Substitutions in a minibinder against S-adenosylmethionine decarboxylase

The starting design was a helical minibinder of 71 residues, with its first two helices laid across a sheet of the S-adenosylmethionine decarboxylase proenzyme from Aquificota. All structures and binding effects here came from computation, not from measurement.

Target: MAKTLGVHIVADFYGCDSEILKSADKMAEVFEGAVKHANLNKLSSYYHQFEPFGATGVVVISESHLSFHTWPEHGYVAIDVYTCGDHENAFKAFDYIVEKLKPEKIEKEVHFRGVVNEEEEVTFCASVG

Starting design: HSDDDERSLLEFYRALLGKAKSTDQARYMLRVFENMARDMEPHGMSPETIERLLAAAEALFAEFEERMRRS

Co-folded model of the target and the binder:
Amino acid sequence: MAKTLGVHIVADFYGCDSEILKSADKMAEVFEGAVKHANLNKLSSYYHQFEPFGATGVVVISESHLSFHTWPEHGYVAIDVYTCGDHENAFKAFDYIVEKLKPEKIEKEVHFRGVVNEEEEVTFCASVG
Amino acid sequence: HSDDDERSLLEFYRALLGKAKSTDQARYMLRVFENMARDMEPHGMSPETIERLLAAAEALFAEFEERMRRS
Repeated sequence: MAKTLGVHIVADFYGCDSEILKSADKMAEVFEGAVKHANLNKLSSYYHQFEPFGATGVVVISESHLSFHTWPEHGYVAIDVYTCGDHENAFKAFDYIVEKLKPEKIEKEVHFRGVVNEEEEVTFCASVG
Repeated sequence: HSDDDERSLLEFYRALLGKAKSTDQARYMLRVFENMARDMEPHGMSPETIERLLAAAEALFAEFEERMRRS
């Protein structure tokens, strides 16, 4: 019986509140909250504040990650949620981010990665894009 | 200031390496770091600084790899 090792959600958010997207601190609050809400085991994170506004960030979770890059002038955020193992946690994290950013429109793709048989050892789930 | 950003990014990778339990995990972390560093270019970090960051991170990874081999 086959199962997948990980899931990668790639999403474009449109029509988000520019005031949130301008601030690395506000975006960090959203992504740190998503990690906690989804029971993801954070190793470390980095957030960068762009001048005059805008932000990018990444949260590393073992061999997976969440990331974002904002263009506040367009109300736009590029988002990645990649988790190894539990698909439910990827969707929990993603849904939390949607709730906090309240985009008017989302374009999303979901990729299931690494198909294995039940009797095979699970291998490292690489999320290189 | 660009030097402060450079230092902060390298410290981020160094912190990740402090938690890495294998060379494969450290290599994955390197790729995440490299993508983050390259994302800085459109926002004003010079290509020269980005190259310096990438080279420094690769040196840190090589040191980690050597330590794992000896242990």

On binder helix 1, D5, S8, L9, F12, L16 and K19 followed the target strand from H48 back to L43. On helix 2, binder Y28 hydrogen-bonded to target H65, while binder M36 covered target Y46, G57 and V58. Binder H43, in the next loop, reached target F50 and H69. Each mutant was compared with the parent sequence, meaning the best design up to that point.

The first mutant was L16->E/D39->Q. Binder L16 rested on target S44 and V60, and D39 grazed target H69. Affinity was estimated to be lower than the parent's, and no reliable pose emerged. Burying a carboxylate against valine was a plausible cost, though the two substitutions were not separated.

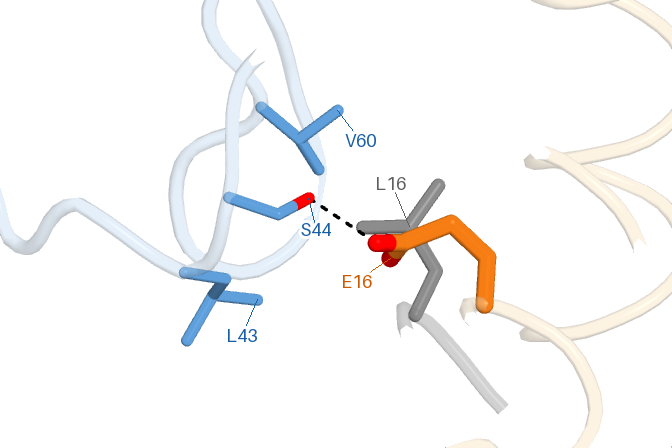
L16->E near target L43, S44 and V60, with the old side chain gray, the new one orange and target residues blue. The close-ups each come from a single predicted structure, whose polar contacts are dashed; a bond that most other predictions lack is treated as absent in the text.

V32->I/D39->S changed two helix 2 residues: V32 barely reached target V58, V60 and H65, and D39 lay at the edge of target H69. Predicted affinity went up, and this became the parent sequence. I32 now packed against those same target residues, suggesting that its extra carbon filled a gap. S39 made only glancing contacts.

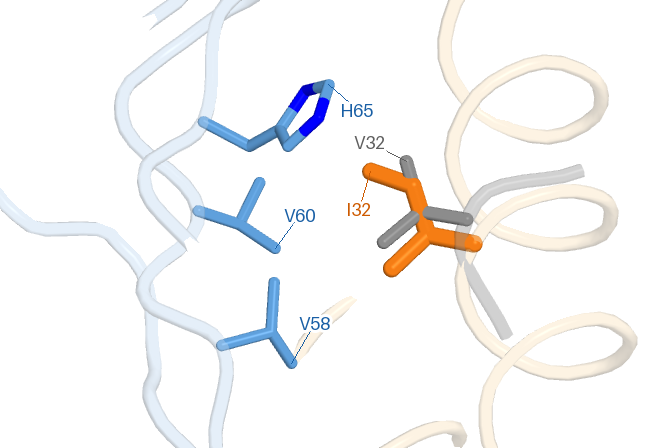
V32->I beside target V58, V60 and H65.

F12->M/A15->S fell on helix 1, where F12 covered target S44, S45, Y46 and V58 and A15 skimmed target S44. Compared with the parent, it produced far looser predicted binding and no trustworthy pose. Flexible methionine may have been a poor substitute for a flat ring spread over the strands.

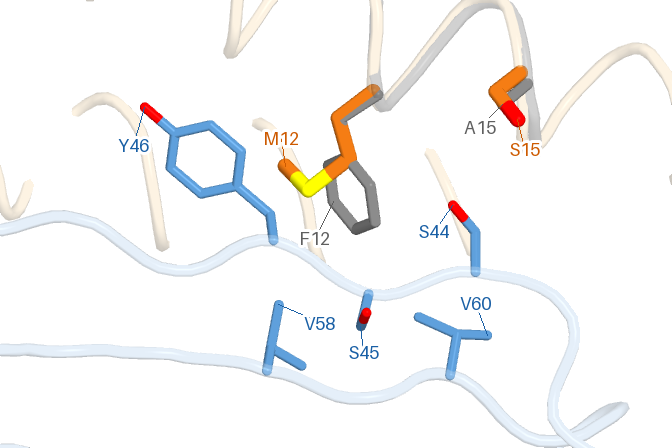
F12->M/A15->S laid onto the parent's pose, with target S44, S45, Y46, V58 and V60.

F12->Y/Y28->W altered the same phenylalanine along with Y28, which lay against target E63 and S64 and hydrogen-bonded to target H65. Grafting these onto the parent greatly loosened its modelled grip, leaving the placement uncertain. A buried hydroxyl at 12 or a bulkier ring at 28 could have been responsible.

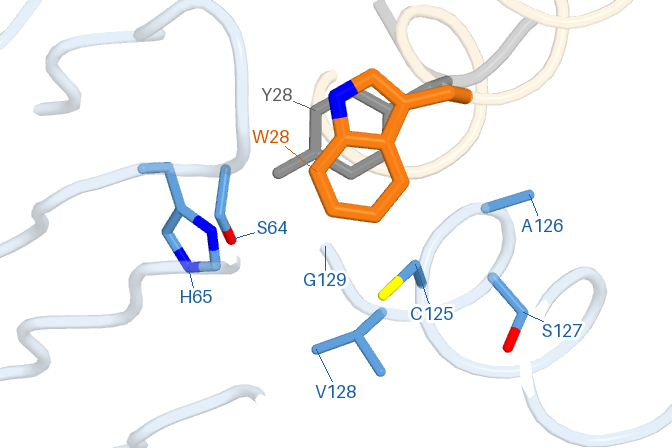
Y28->W near target S64, H65 and C125 through G129.

In L9->F/Q25->Y, the old L9 leaned on target Y46, and Q25 brushed target L43, S62 and E63. With these applied, binding was expected to drop sharply, and the complex could not be modelled confidently. One or both rings may have been too large for the space.

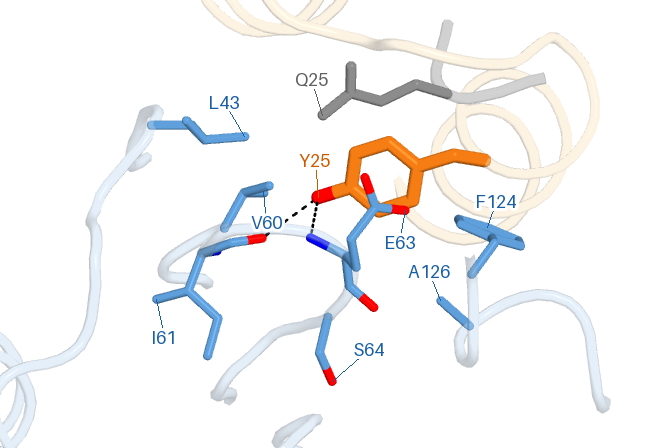
Q25->Y near target L43, V60, E63, S64 and F124.

D5->A/A15->D replaced D5, which sat against target H48, and A15, just within reach of target S44. The pair strengthened predicted binding and was carried forward. A5 kept only faint contact, but D15 hydrogen-bonded to target S44, and binder S8 gained a hydrogen bond to target Y46. These polar contacts may have explained the gain.

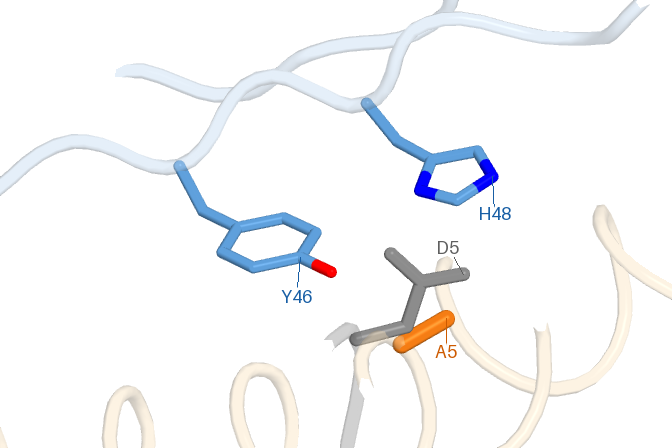
D5->A beside target Y46 and H48.

S8->N/L9->K changed two neighbors that both lay on target Y46, with S8 also hydrogen-bonded to it. Estimated affinity was far below the parent's, with no dependable pose. The substitutions probably disturbed the small hydroxyl and nonpolar cover that suited this tyrosine.

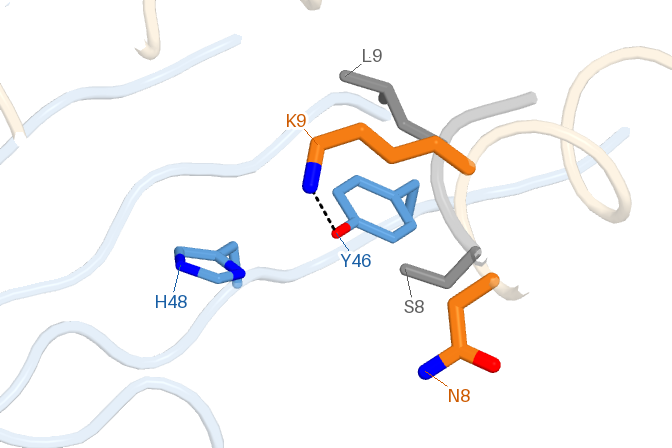
S8->N/L9->K beside target Y46 and H48.

Next came M36->W/M40->T on helix 2. M36 covered target Y46, T56, G57 and V58, and M40 met target H48, F50 and T56. Predicted affinity went steeply down. W36 kept the same partners, but T40 had no lasting contact, and binder I32 lost its packing on target V58. Threonine seemed too short, and tryptophan may have displaced the helix.

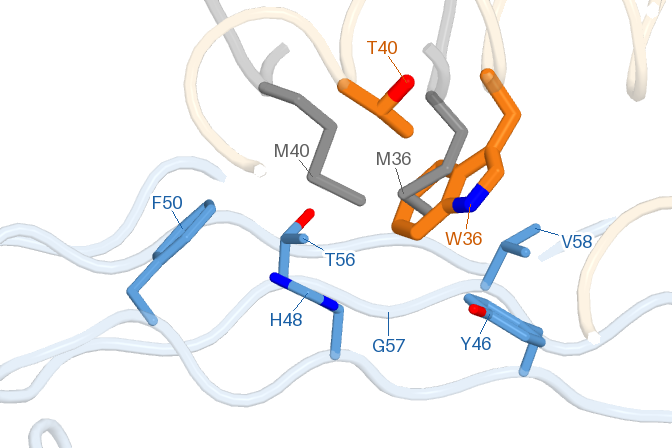
M36->W/M40->T over target Y46, H48, F50 and T56 through V58.

L9->R/K19->E replaced the leucine on target Y46 and the lysine that lay along target L43 and hydrogen-bonded to its backbone. Against the parent, this gave much looser computed binding and no credible pose. Glutamate cannot donate a hydrogen bond as lysine does, and arginine put a charge at a nonpolar contact, so either could have hurt.

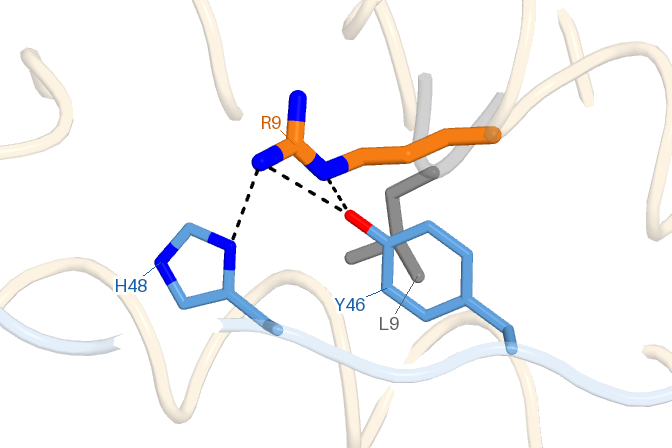
L9->R beside target Y46 and H48.

A5->D/Y28->N/M36->F/F64->W spanned all three helices. A5 grazed target Y46 and H48, Y28 lay on target E63, S64 and Y82 and hydrogen-bonded to target H65, M36 covered the patch around target G57, and F64 had no stable target contact. Adding the set improved the modelled grip, making it the parent sequence.

N28 hydrogen-bonded to the backbone of target S127, F36 kept methionine's partners, and binder H43 gained contact with target W71. D5 and W64 added no firm contact, and the bond from binder S8 to target Y46 dropped out. Glycine leaves room for a flat ring, so F36 was a plausible contributor, but no substitution was isolated.

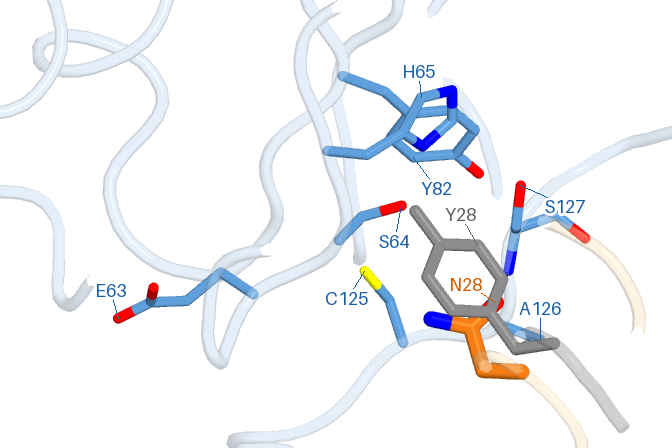
Y28->N among target E63, S64, H65, Y82 and S127.

D15->E/A62->L involved D15, by now only skimming target S44, and helix 3 residue A62, which made no regular target contact. With these applied, binding was expected to stay about flat, so the parent was kept. Neither new residue engaged the target, suggesting that the earlier D15 hydrogen bond was dispensable here.

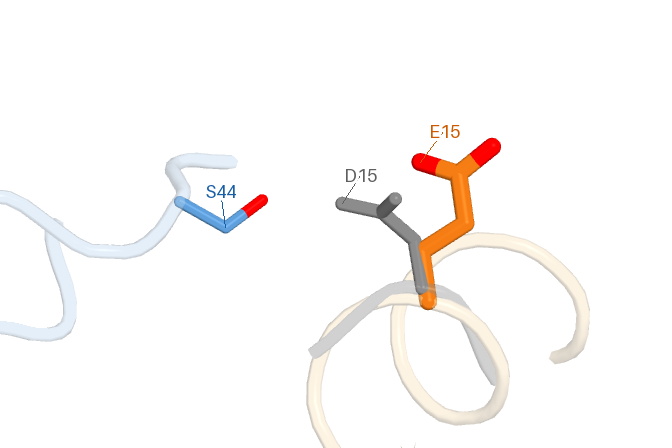
D15->E near target S44.

M40->F/T49->V changed M40, resting on target H48 and F50, and T49, a helix 3 residue without a consistent target partner. The pair strengthened predicted binding and was adopted. F40 packed against target H48, F50 and T56, while V49 stayed out of the interface. A ring among aromatic neighbors was the likelier cause, though valine could have helped the binder's fold.

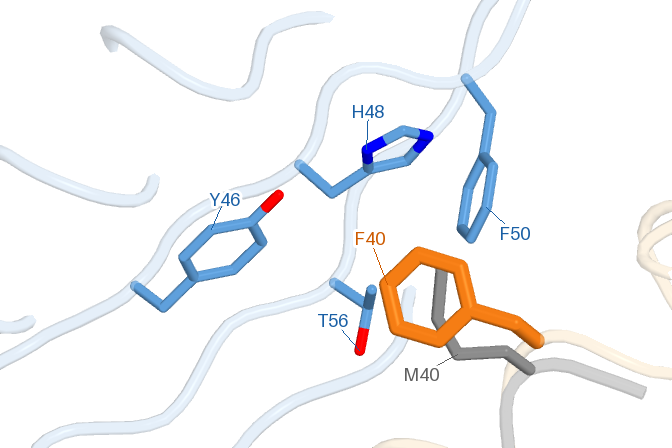
M40->F near target Y46, H48, F50 and T56.

In D24->A/A37->V, D24 brushed target A126 and S127, and A37 had no persistent target contact. Affinity was estimated to be close to that of the parent, which was retained. A24 just reached target A126 and V37 found no partner, consistent with both positions being peripheral.

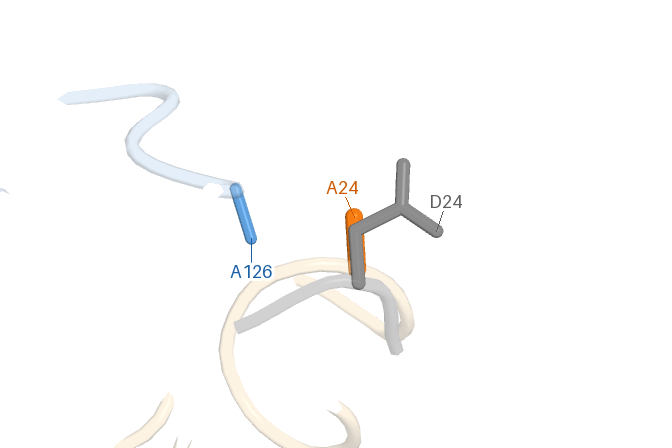
D24->A near target A126.

L9->A/L16->V/Q25->M/F36->M replaced L9 on target Y46, L16 on target V60, Q25 with its hydrogen bond to the backbone of target S62, and F36 over target G57. Predicted affinity fell a long way. A9 still met target Y46, but V16 made only slight contact, M25 lost the hydrogen bond, and M36 no longer covered target T56 and G57. Binder I32 also came off target V60 and S64. Thinner packing overall probably outweighed a few contacts gained along helix 1.

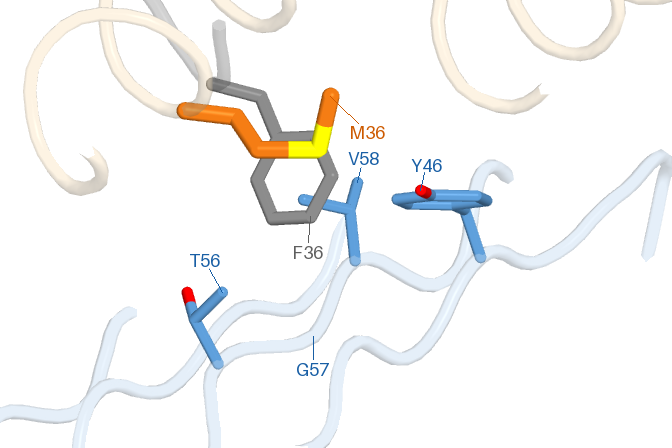
F36->M over target Y46, T56, G57 and V58.

D24->A/M29->L changed the aspartate near target A126 and S127 and a helix 2 methionine that grazed target L43. Relative to the parent, it produced looser predicted binding. A24 packed against target F124, L29 lightly touched target L43 and V60, and binder D15 bonded to target S44, so the contacts did not explain the loss. Since D24->A had appeared in a neutral mutant, M29->L was the likelier cause.

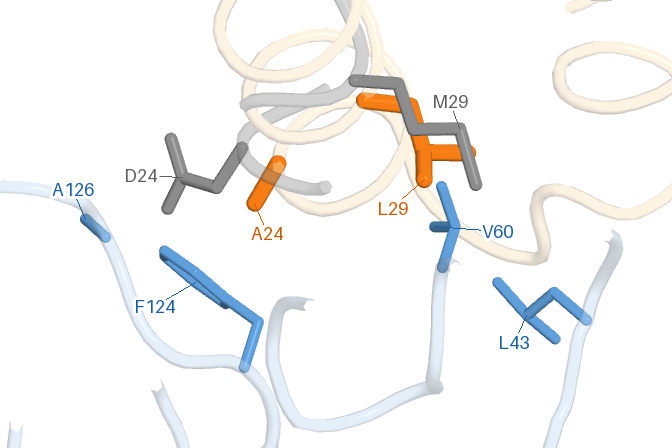
D24->A/M29->L near target L43, V60, F124 and A126.

L9->Y/L16->F/D24->S/S39->N replaced the leucines on target Y46 and V60, along with D24 at the fringe of target A126 and S127 and S39 at the fringe of target T56 and H69. Grafting these onto the parent severely loosened its modelled grip, and no convincing pose remained. The larger rings may have pushed helix 1 off the sheet.

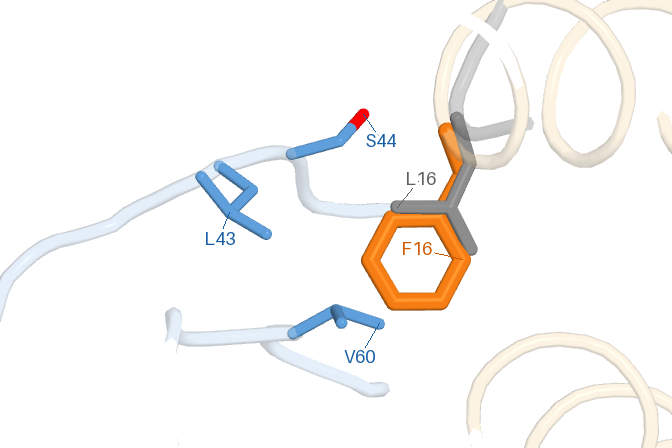
L16->F laid onto the parent's pose, with target L43, S44 and V60.

M29->L/I50->V paired the methionine near target L43 with I50, a helix 3 residue lacking steady target contact. With these applied, binding was expected to go down, and the parent stood. L29 again skimmed target L43 and V60, and V50 had no partner. The contacts gave no clear reason, but a second loss with L29 suggested that branched leucine fitted less well than methionine.

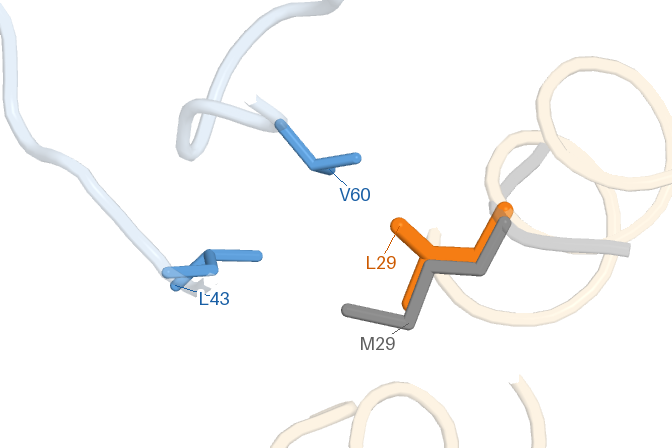
M29->L near target L43 and V60.

The best design overall was the one formed by M40->F/T49->V. It carried A15->D/Y28->N/V32->I/M36->F/D39->S/M40->F/T49->V/F64->W relative to the start, and was predicted to bind far better, with a confidently modelled interface.

Final design: HSDDDERSLLEFYRDLLGKAKSTDQARNMLRIFENFARSFEPHGMSPEVIERLLAAAEALFAEWEERMRRS

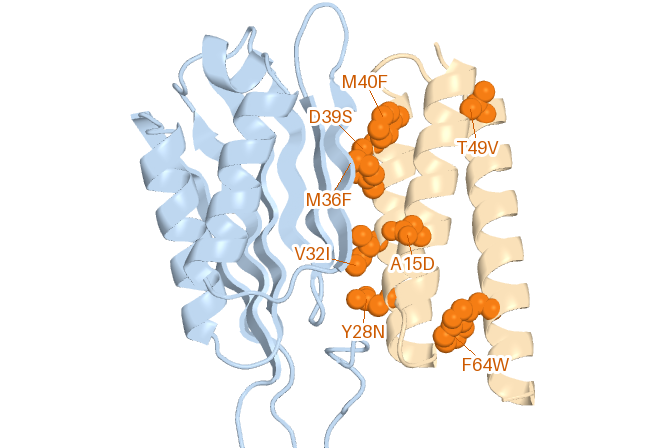
The final complex, with the target pale blue, the binder pale orange and side chains that differ from the start as orange spheres.

The predictions favored a closely fitted nonpolar face across the target's strands. On the binder, that meant phenylalanine at 12 over target S44 through Y46 and V58, at 36 over target G57, and at 40 against target H48 and F50. It also meant leucine at 9 on target Y46, with leucine at 16 and isoleucine at 32 on target V60. Polar side chains suited the rim, where binder S8, K19, Q25, N28 and H43 hydrogen-bonded to target Y46, L43, S62, S127 and H69, respectively.

The predictions disfavored mutants with charged, aromatic or smaller residues at binder positions 9 and 16, any tested replacement of F12, tryptophan at 36 paired with threonine at 40, or leucine at 29. Because substitutions always came in groups, these preferences remained inferences about the individual positions.